The target is a histidine kinase from Bacillota: MDSIKLTLPTKPEYVSLARLTIASVANNMGFSIGDVEDLKVAVSEACTNALNHSKNTDTTYDLTYVVENNKLVFTVTDRGIGFEPETVAKPDLNGQQLGGFGLFIIKSLMDRVEIVSERGSGTSITMIKNLSTTHEI

The starting nanobody, numbered sequentially along its chain, is: QVQLVESGGGLVQPGGSLRLSCVASGFTLDFSYMNWFRQAPGKEREFVAGVLVHTDALYYADSVKGRFTVSRDDAKNTVYLQMNSLKPEDTGVYYCKRRDILEGEDLWGQGTQVTVSS

Backbone model:
Amino acid sequence: MDSIKLTLPTKPEYVSLARLTIASVANNMGFSIGDVEDLKVAVSEACTNALNHSKNTDTTYDLTYVVENNKLVFTVTDRGIGFEPETVAKPDLNGQQLGGFGLFIIKSLMDRVEIVSERGSGTSITMIKNLSTTHEI
Amino acid sequence: QVQLVESGGGLVQPGGSLRLSCVASGFTLDFSYMNWFRQAPGKEREFVAGVLVHTDALYYADSVKGRFTVSRDDAKNTVYLQMNSLKPEDTGVYYCKRRDILEGEDLWGQGTQVTVSS
């Protein structure tokens, strides 16, 4: 089980490092070109979420990429404002809140999404994509 | 058999300390969100604290921040809740919960009683 960890400044220009990293990891695992693009979109949306929900005192957020046998597990963690888990049960169509269009996009592209959040502690979004040799999305 | 067993509860005076243990059997802690919840009589079960194991991210309810600490010992497959500066409001049954991040399944322990009174 290989684990890759990044700590990125809370600035938009560094989201590209998260994308390059996931593309490299996913290519080495043998994901299809389409799946690699989906992973890049998902990690970009998750990083943008971390940027939007950071506190003024939060200068960084973290990514963890874990390579499993048949899946990539990656988590974006911020120490921002957080929220009560129950408030994301129903999607909001305006795209400005936690669970807006970004979260819809992530859920549509990943096989599984787990969100851990507590008010005042921050948010972790864990995304899981299964490696498939016979399936294309 | 997959299970969680809590221990370490008891009767303690206000201002005292307790350490709860949650021993996991039948799975390793990897890819788990390990949580503590508590339930006072007549109230709903409420989140206390947790750790997302593969990232080590920690989460605390506002009511316990600075007083409670989550830790773990992977060799013993155990999660701990260190509770300091206990208040009567901390009284309740404390449950260990595992959320399997890979499969999305929840597992609950049977709970351990914590009573804070003079």

All structures and outcomes here are computed rather than measured, so every statement about binding is a prediction from a modelled interface.

## Step 1: F31W

Q: The binder's Phe31, in CDR1, rests against target Met1, Val66, Glu68 and Val73. What does F31W do?

A: The modelled interaction is essentially unchanged, so the starting design remains the reference, the best so far on which each step builds. Trp31 keeps those contacts and adds a hydrogen bond to Glu68. Elsewhere, binder Tyr59 gains target Ser121 while binder Ile101 loses target Thr126, so gains and losses may cancel.

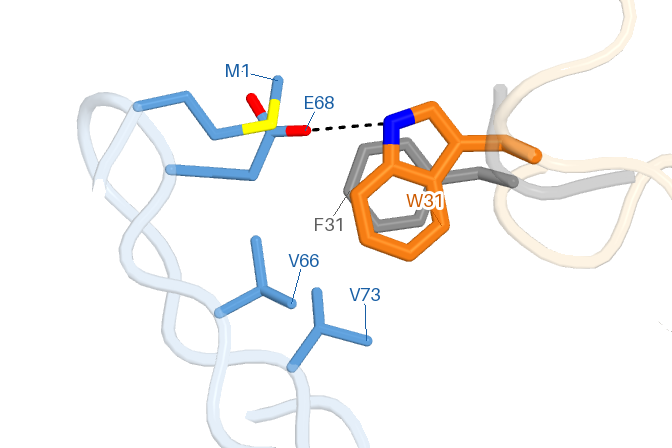
F31W beside target Met1, Val66, Glu68 and Val73, with the old side chain gray, the new one orange and target residues blue. The close-ups each come from a single predicted structure, whose polar contacts are dashed; some don't hold up in repeat predictions, and the text doesn't count them.

## Step 2: F31N

Q: What if F31N puts a small amide against that same target patch?

A: The modelled interaction gets much weaker, and no reliable bound structure emerges. Polar asparagine is probably a poor cover for the target's methionine and valines.

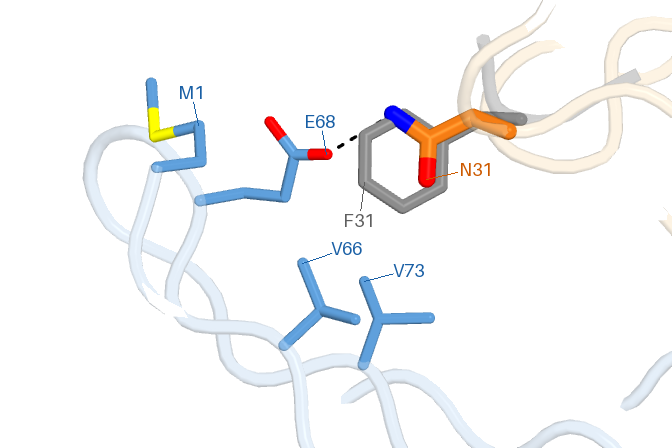
F31N with target Met1, Val66, Glu68 and Val73.

## Step 3: L52E

Q: The binder's Leu52, in CDR2, only grazes target Thr75, Ser124 and Thr126. How does L52E fare?

A: It greatly weakens the modelled interaction and leaves the binder's placement uncertain. Even a lightly contacting position may be shielded from water, making a charge costly without an opposite charge nearby.

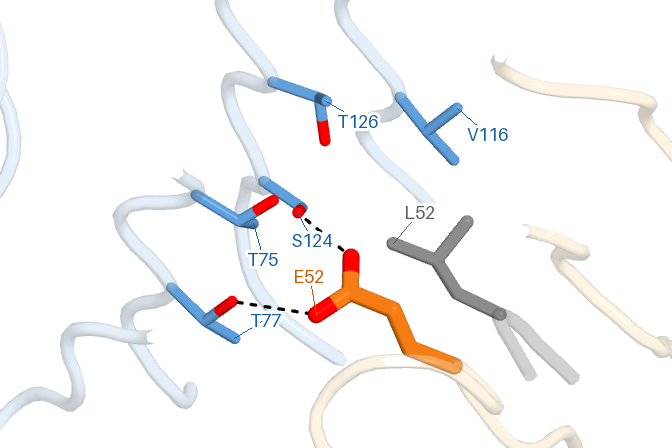
L52E near target Thr75, Thr77, Val116, Ser124 and Thr126.

## Step 4: I101V

Q: In CDR3, binder Ile101 lies against target Glu114 and Thr126 and makes a backbone hydrogen bond to Arg112. What follows from I101V?

A: The modelled interaction gets weaker. Val101 keeps the same partners, binder Tyr59 gains target Ser121, and binder Leu102 adds a backbone hydrogen bond to Arg112. These contacts do not explain the decline, though valine may fill the space less snugly.

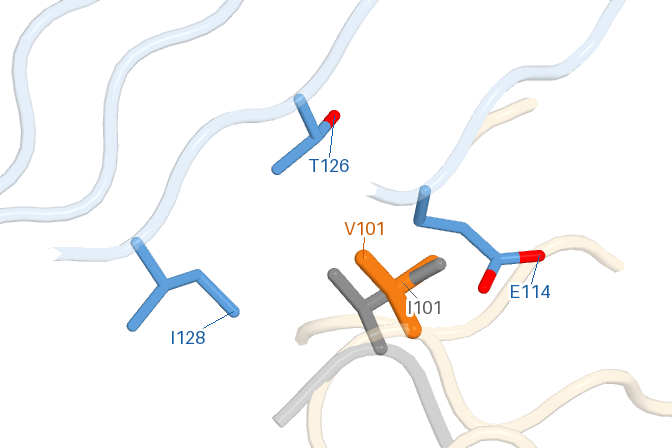
I101V beside target Glu114, Thr126 and Ile128.

## Step 5: L102F

Q: Binder Leu102, also in CDR3, brushes target Lys71, Val73, Arg112 and Ile128. What is the effect of L102F?

A: The result is a weaker modelled interaction, with no dependable geometry to inspect. The rigid ring may fit this spot less easily than leucine does.

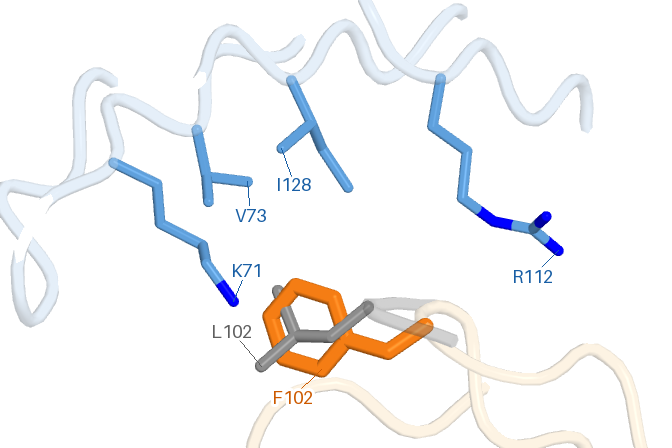
L102F among target Lys71, Val73, Arg112 and Ile128.

## Step 6: I101V and E103R

Q: Binder Ile101 contacts target Arg112, Glu114 and Thr126, while its CDR3 neighbour Glu103 just reaches Arg112. What do I101V and E103R do together?

A: The modelled interaction gets stronger, and this variant becomes the reference. Both positions keep their contacts, and binder Leu102 again forms a backbone hydrogen bond to Arg112. Since I101V alone is unfavorable, the comparison with step 4 credits E103R. Why is unclear: Arg103 hardly meets the target, and only at another arginine. A longer-range electrostatic effect or altered loop preference is possible.

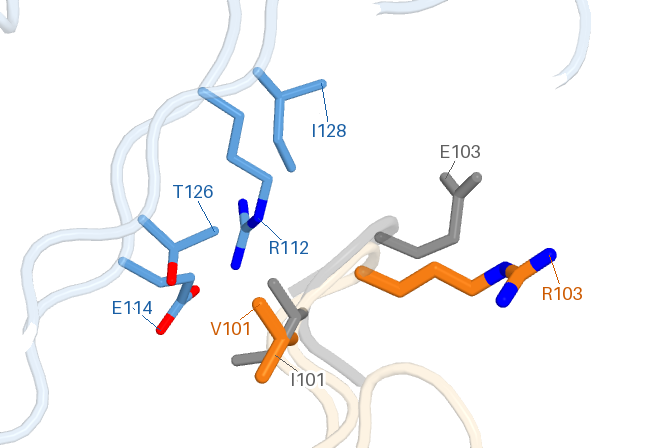
I101V and E103R with target Arg112, Glu114, Thr126 and Ile128.

## Step 7: V101I

Q: The reference now has Val101 against target Glu114 and Thr126, with a backbone hydrogen bond to Arg112. What happens with V101I?

A: Restoring isoleucine strengthens the modelled interaction, giving a new reference that differs from the start only by E103R. The partners stay the same. Isoleucine outperforms valine with either Glu103 or Arg103 in the binder, suggesting that its extra carbon improves packing.

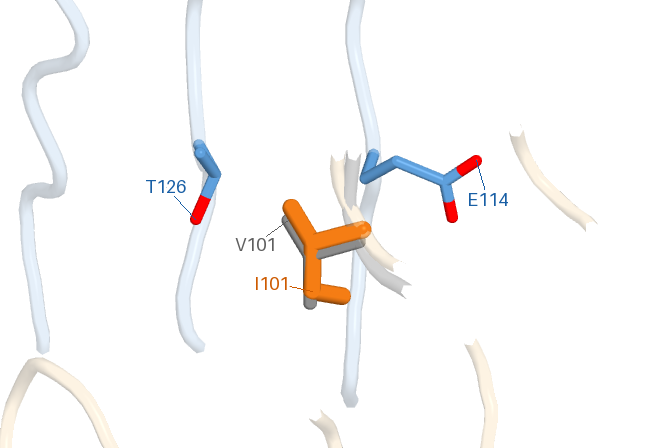
V101I beside target Glu114 and Thr126.

## Step 8: Y59T

Q: Binder Tyr59, in CDR2, lies across target Val116, Glu118 and Ser121 and hydrogen-bonds to Ser124. What does Y59T bring?

A: The modelled interaction becomes far weaker, and the complex cannot be placed with confidence. Threonine retains a hydroxyl but probably lacks both the reach to Ser124 and the ring's broad packing surface.

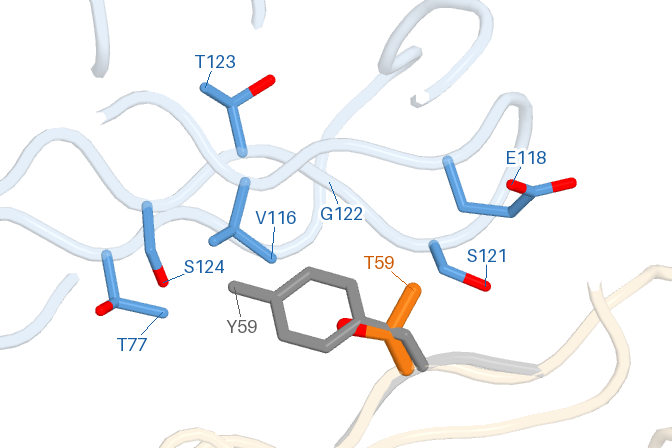
Y59T with target residues including Val116, Glu118, Ser121 and Ser124.

## Step 9: Y59P and R103A

Q: Y59P replaces that same tyrosine, while R103A shortens the binder arginine that skims target Arg112. How does the pair compare with the reference?

A: A much weaker modelled interaction results, without a trustworthy structure. Proline removes the aromatic ring and may distort the backbone. Step 8 makes losing tyrosine a plausible cause, but the two substitutions cannot be separated here.

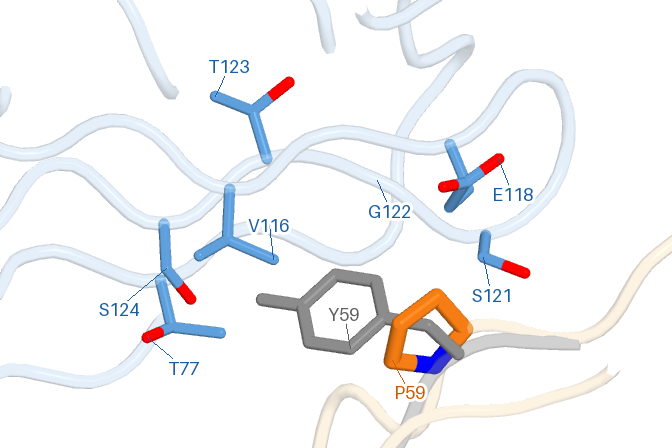
Y59P, laid onto the earlier design's pose, near target Val116, Glu118, Ser121 and Ser124.

## Step 10: Y33L and R103M

Q: Binder Tyr33, in CDR1, sits against target Val116, and binder Arg103 lightly touches target Arg112. What comes of Y33L with R103M?

A: Together they make the modelled interaction far weaker, and the binding arrangement is unresolved. Losing the aromatic ring, the positive charge or both could be responsible.

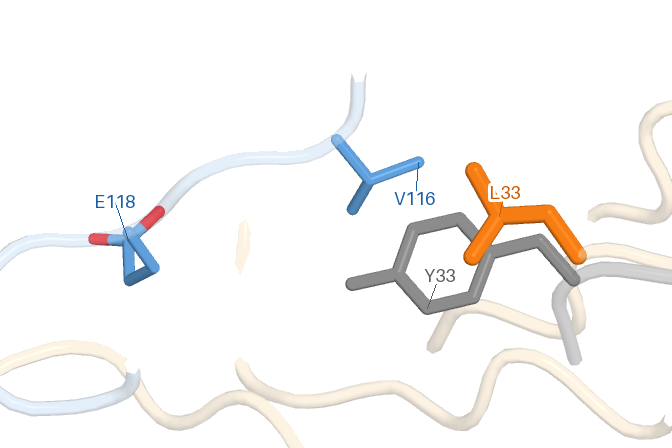
Y33L beside target Val116 and Glu118.

## Step 11: Y33F

Q: Y33F removes the hydroxyl from the binder ring that contacts target Val116. What is the outcome?

A: The modelled interaction weakens, although Phe33 still meets Val116. The hydroxyl seems to contribute something the contacts do not reveal, perhaps by suiting the polar surroundings near target Glu118.

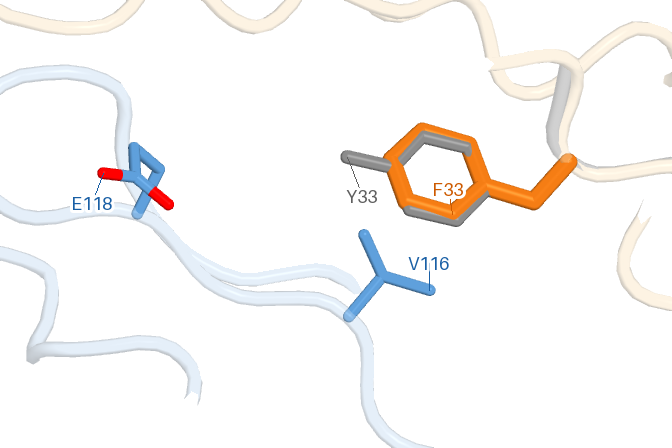
Y33F with target Val116 and Glu118.

## Step 12: I101W

Q: Binder Ile101 still touches target Glu114 and Thr126 and has its backbone hydrogen bond to Arg112. What does I101W do?

A: The modelled interaction gets much weaker, with no credible bound pose. Tryptophan is probably too bulky. Taken with the valine results, this suggests a space closely matched to isoleucine.

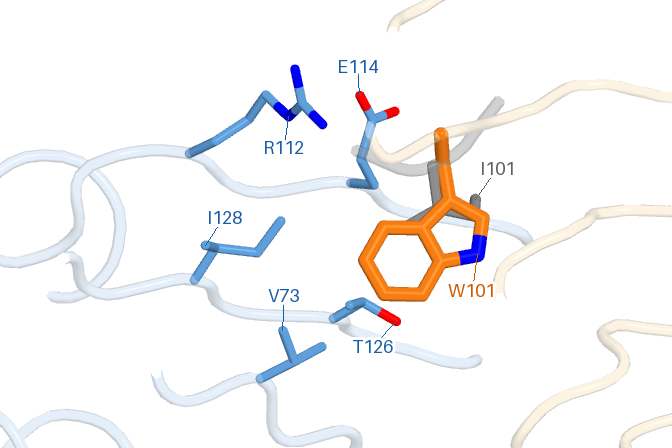
I101W among target Val73, Arg112, Glu114, Thr126 and Ile128.

## Step 13: F31L

Q: Binder Phe31 covers target Met1, Val66, Glu68 and Val73. How does the substitution F31L fare?

A: It yields a stronger modelled interaction and is carried into the reference. Leu31 keeps only Met1 and Glu68, but binder Asp30 now reaches Met1 and binder His54 reaches Val66. A smaller nonpolar side chain may let its neighbours settle closer. That would fit tryptophan bringing no gain and polar asparagine doing badly.

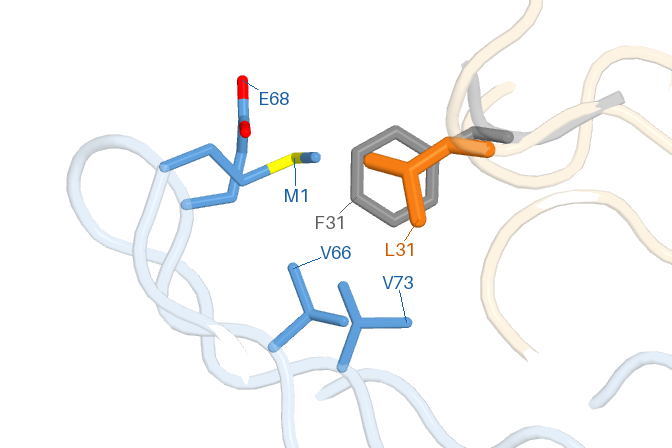
F31L beside target Met1, Val66, Glu68 and Val73.

## Step 14: G104Q

Q: In CDR3, binder Gly104 makes only glancing contact with target Arg112 and Glu114. What follows from G104Q?

A: The modelled interaction gets weaker. Gln104 leans on Arg112 and hydrogen-bonds to Glu114 and the backbone of target Val113, and binder Arg99 is no longer close to the like-charged Arg112. However, binder Ile101 loses its backbone hydrogen bond to Arg112. Glycine may permit a loop shape worth more than the added contacts.

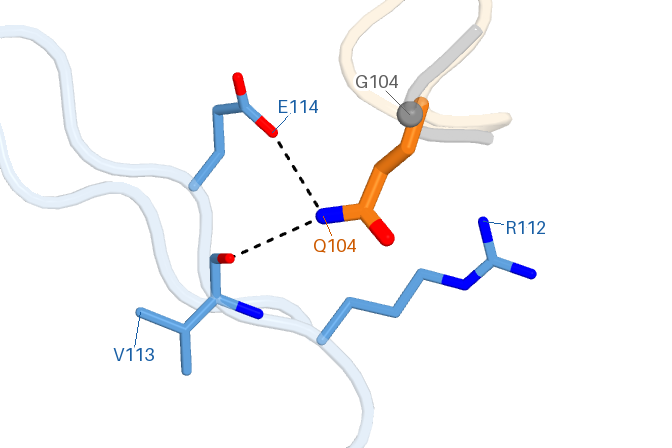
G104Q with target Arg112, Val113 and Glu114.

## Step 15: D30S

Q: Binder Asp30, in CDR1, rests on target Met1. What is the effect of D30S?

A: The modelled interaction holds about steady, and the reference keeps Asp30. Ser30 also touches Met1, so the negative charge appears to matter little here.

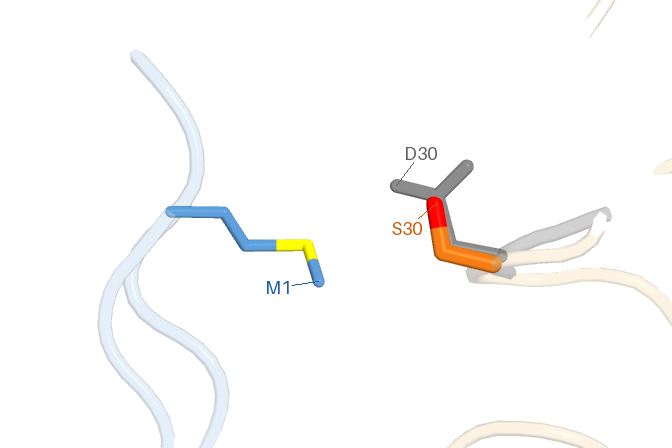
D30S beside target Met1.

## What the predictions favor

The best design comes from step 13 and carries F31L and E103R. Its modelled interaction is far stronger than that of the starting design, and its interface is predicted with confidence.

Its sequence is: QVQLVESGGGLVQPGGSLRLSCVASGFTLDLSYMNWFRQAPGKEREFVAGVLVHTDALYYADSVKGRFTVSRDDAKNTVYLQMNSLKPEDTGVYYCKRRDILRGEDLWGQGTQVTVSS

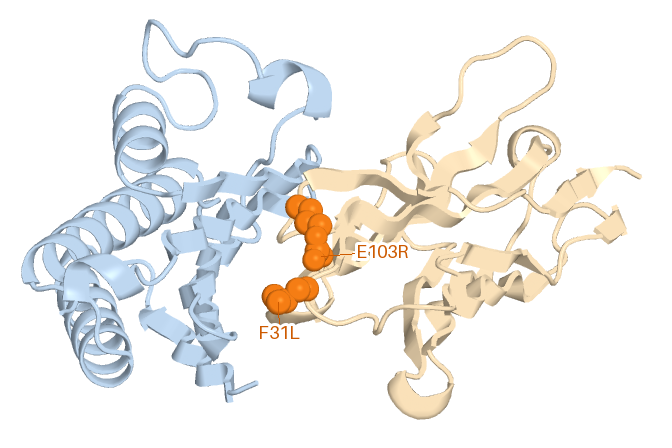
The whole final complex, with the target pale blue, the binder pale orange and the side chains changed by F31L and E103R as orange spheres.

The predictions favor a binder that covers this largely β-strand surface with well-fitted side chains. Position 31 prefers a nonpolar residue near target Met1 and Glu68, with leucine the best of those tried. Tyrosine is favored at position 33, against target Val116, and at position 59, where it spans target Val116, Glu118 and Ser121 and hydrogen-bonds to Ser124.

In CDR3, the preferred residues are isoleucine at 101, against target Glu114 and Thr126, leucine at 102, against target Lys71, and glycine at 104. Arginine is preferred over glutamate at 103 despite little direct contact.

The final model also has salt bridges from binder Asp56 to target Lys5 and from binder Arg99 to target Glu114, plus a hydrogen bond from binder His54 to target Thr75. Framework residues Phe47, Tyr60 and Lys65 meet the target stretch from Glu118 to Ser121. No step tests these positions.

The predictions argue against a small polar residue at binder position 31, a negative charge at 52, trimming either Tyr33 or Tyr59, and aromatic bulk at 101 or 102. They also caution against adding hydrogen bonds at the expense of the existing CDR3 backbone contact.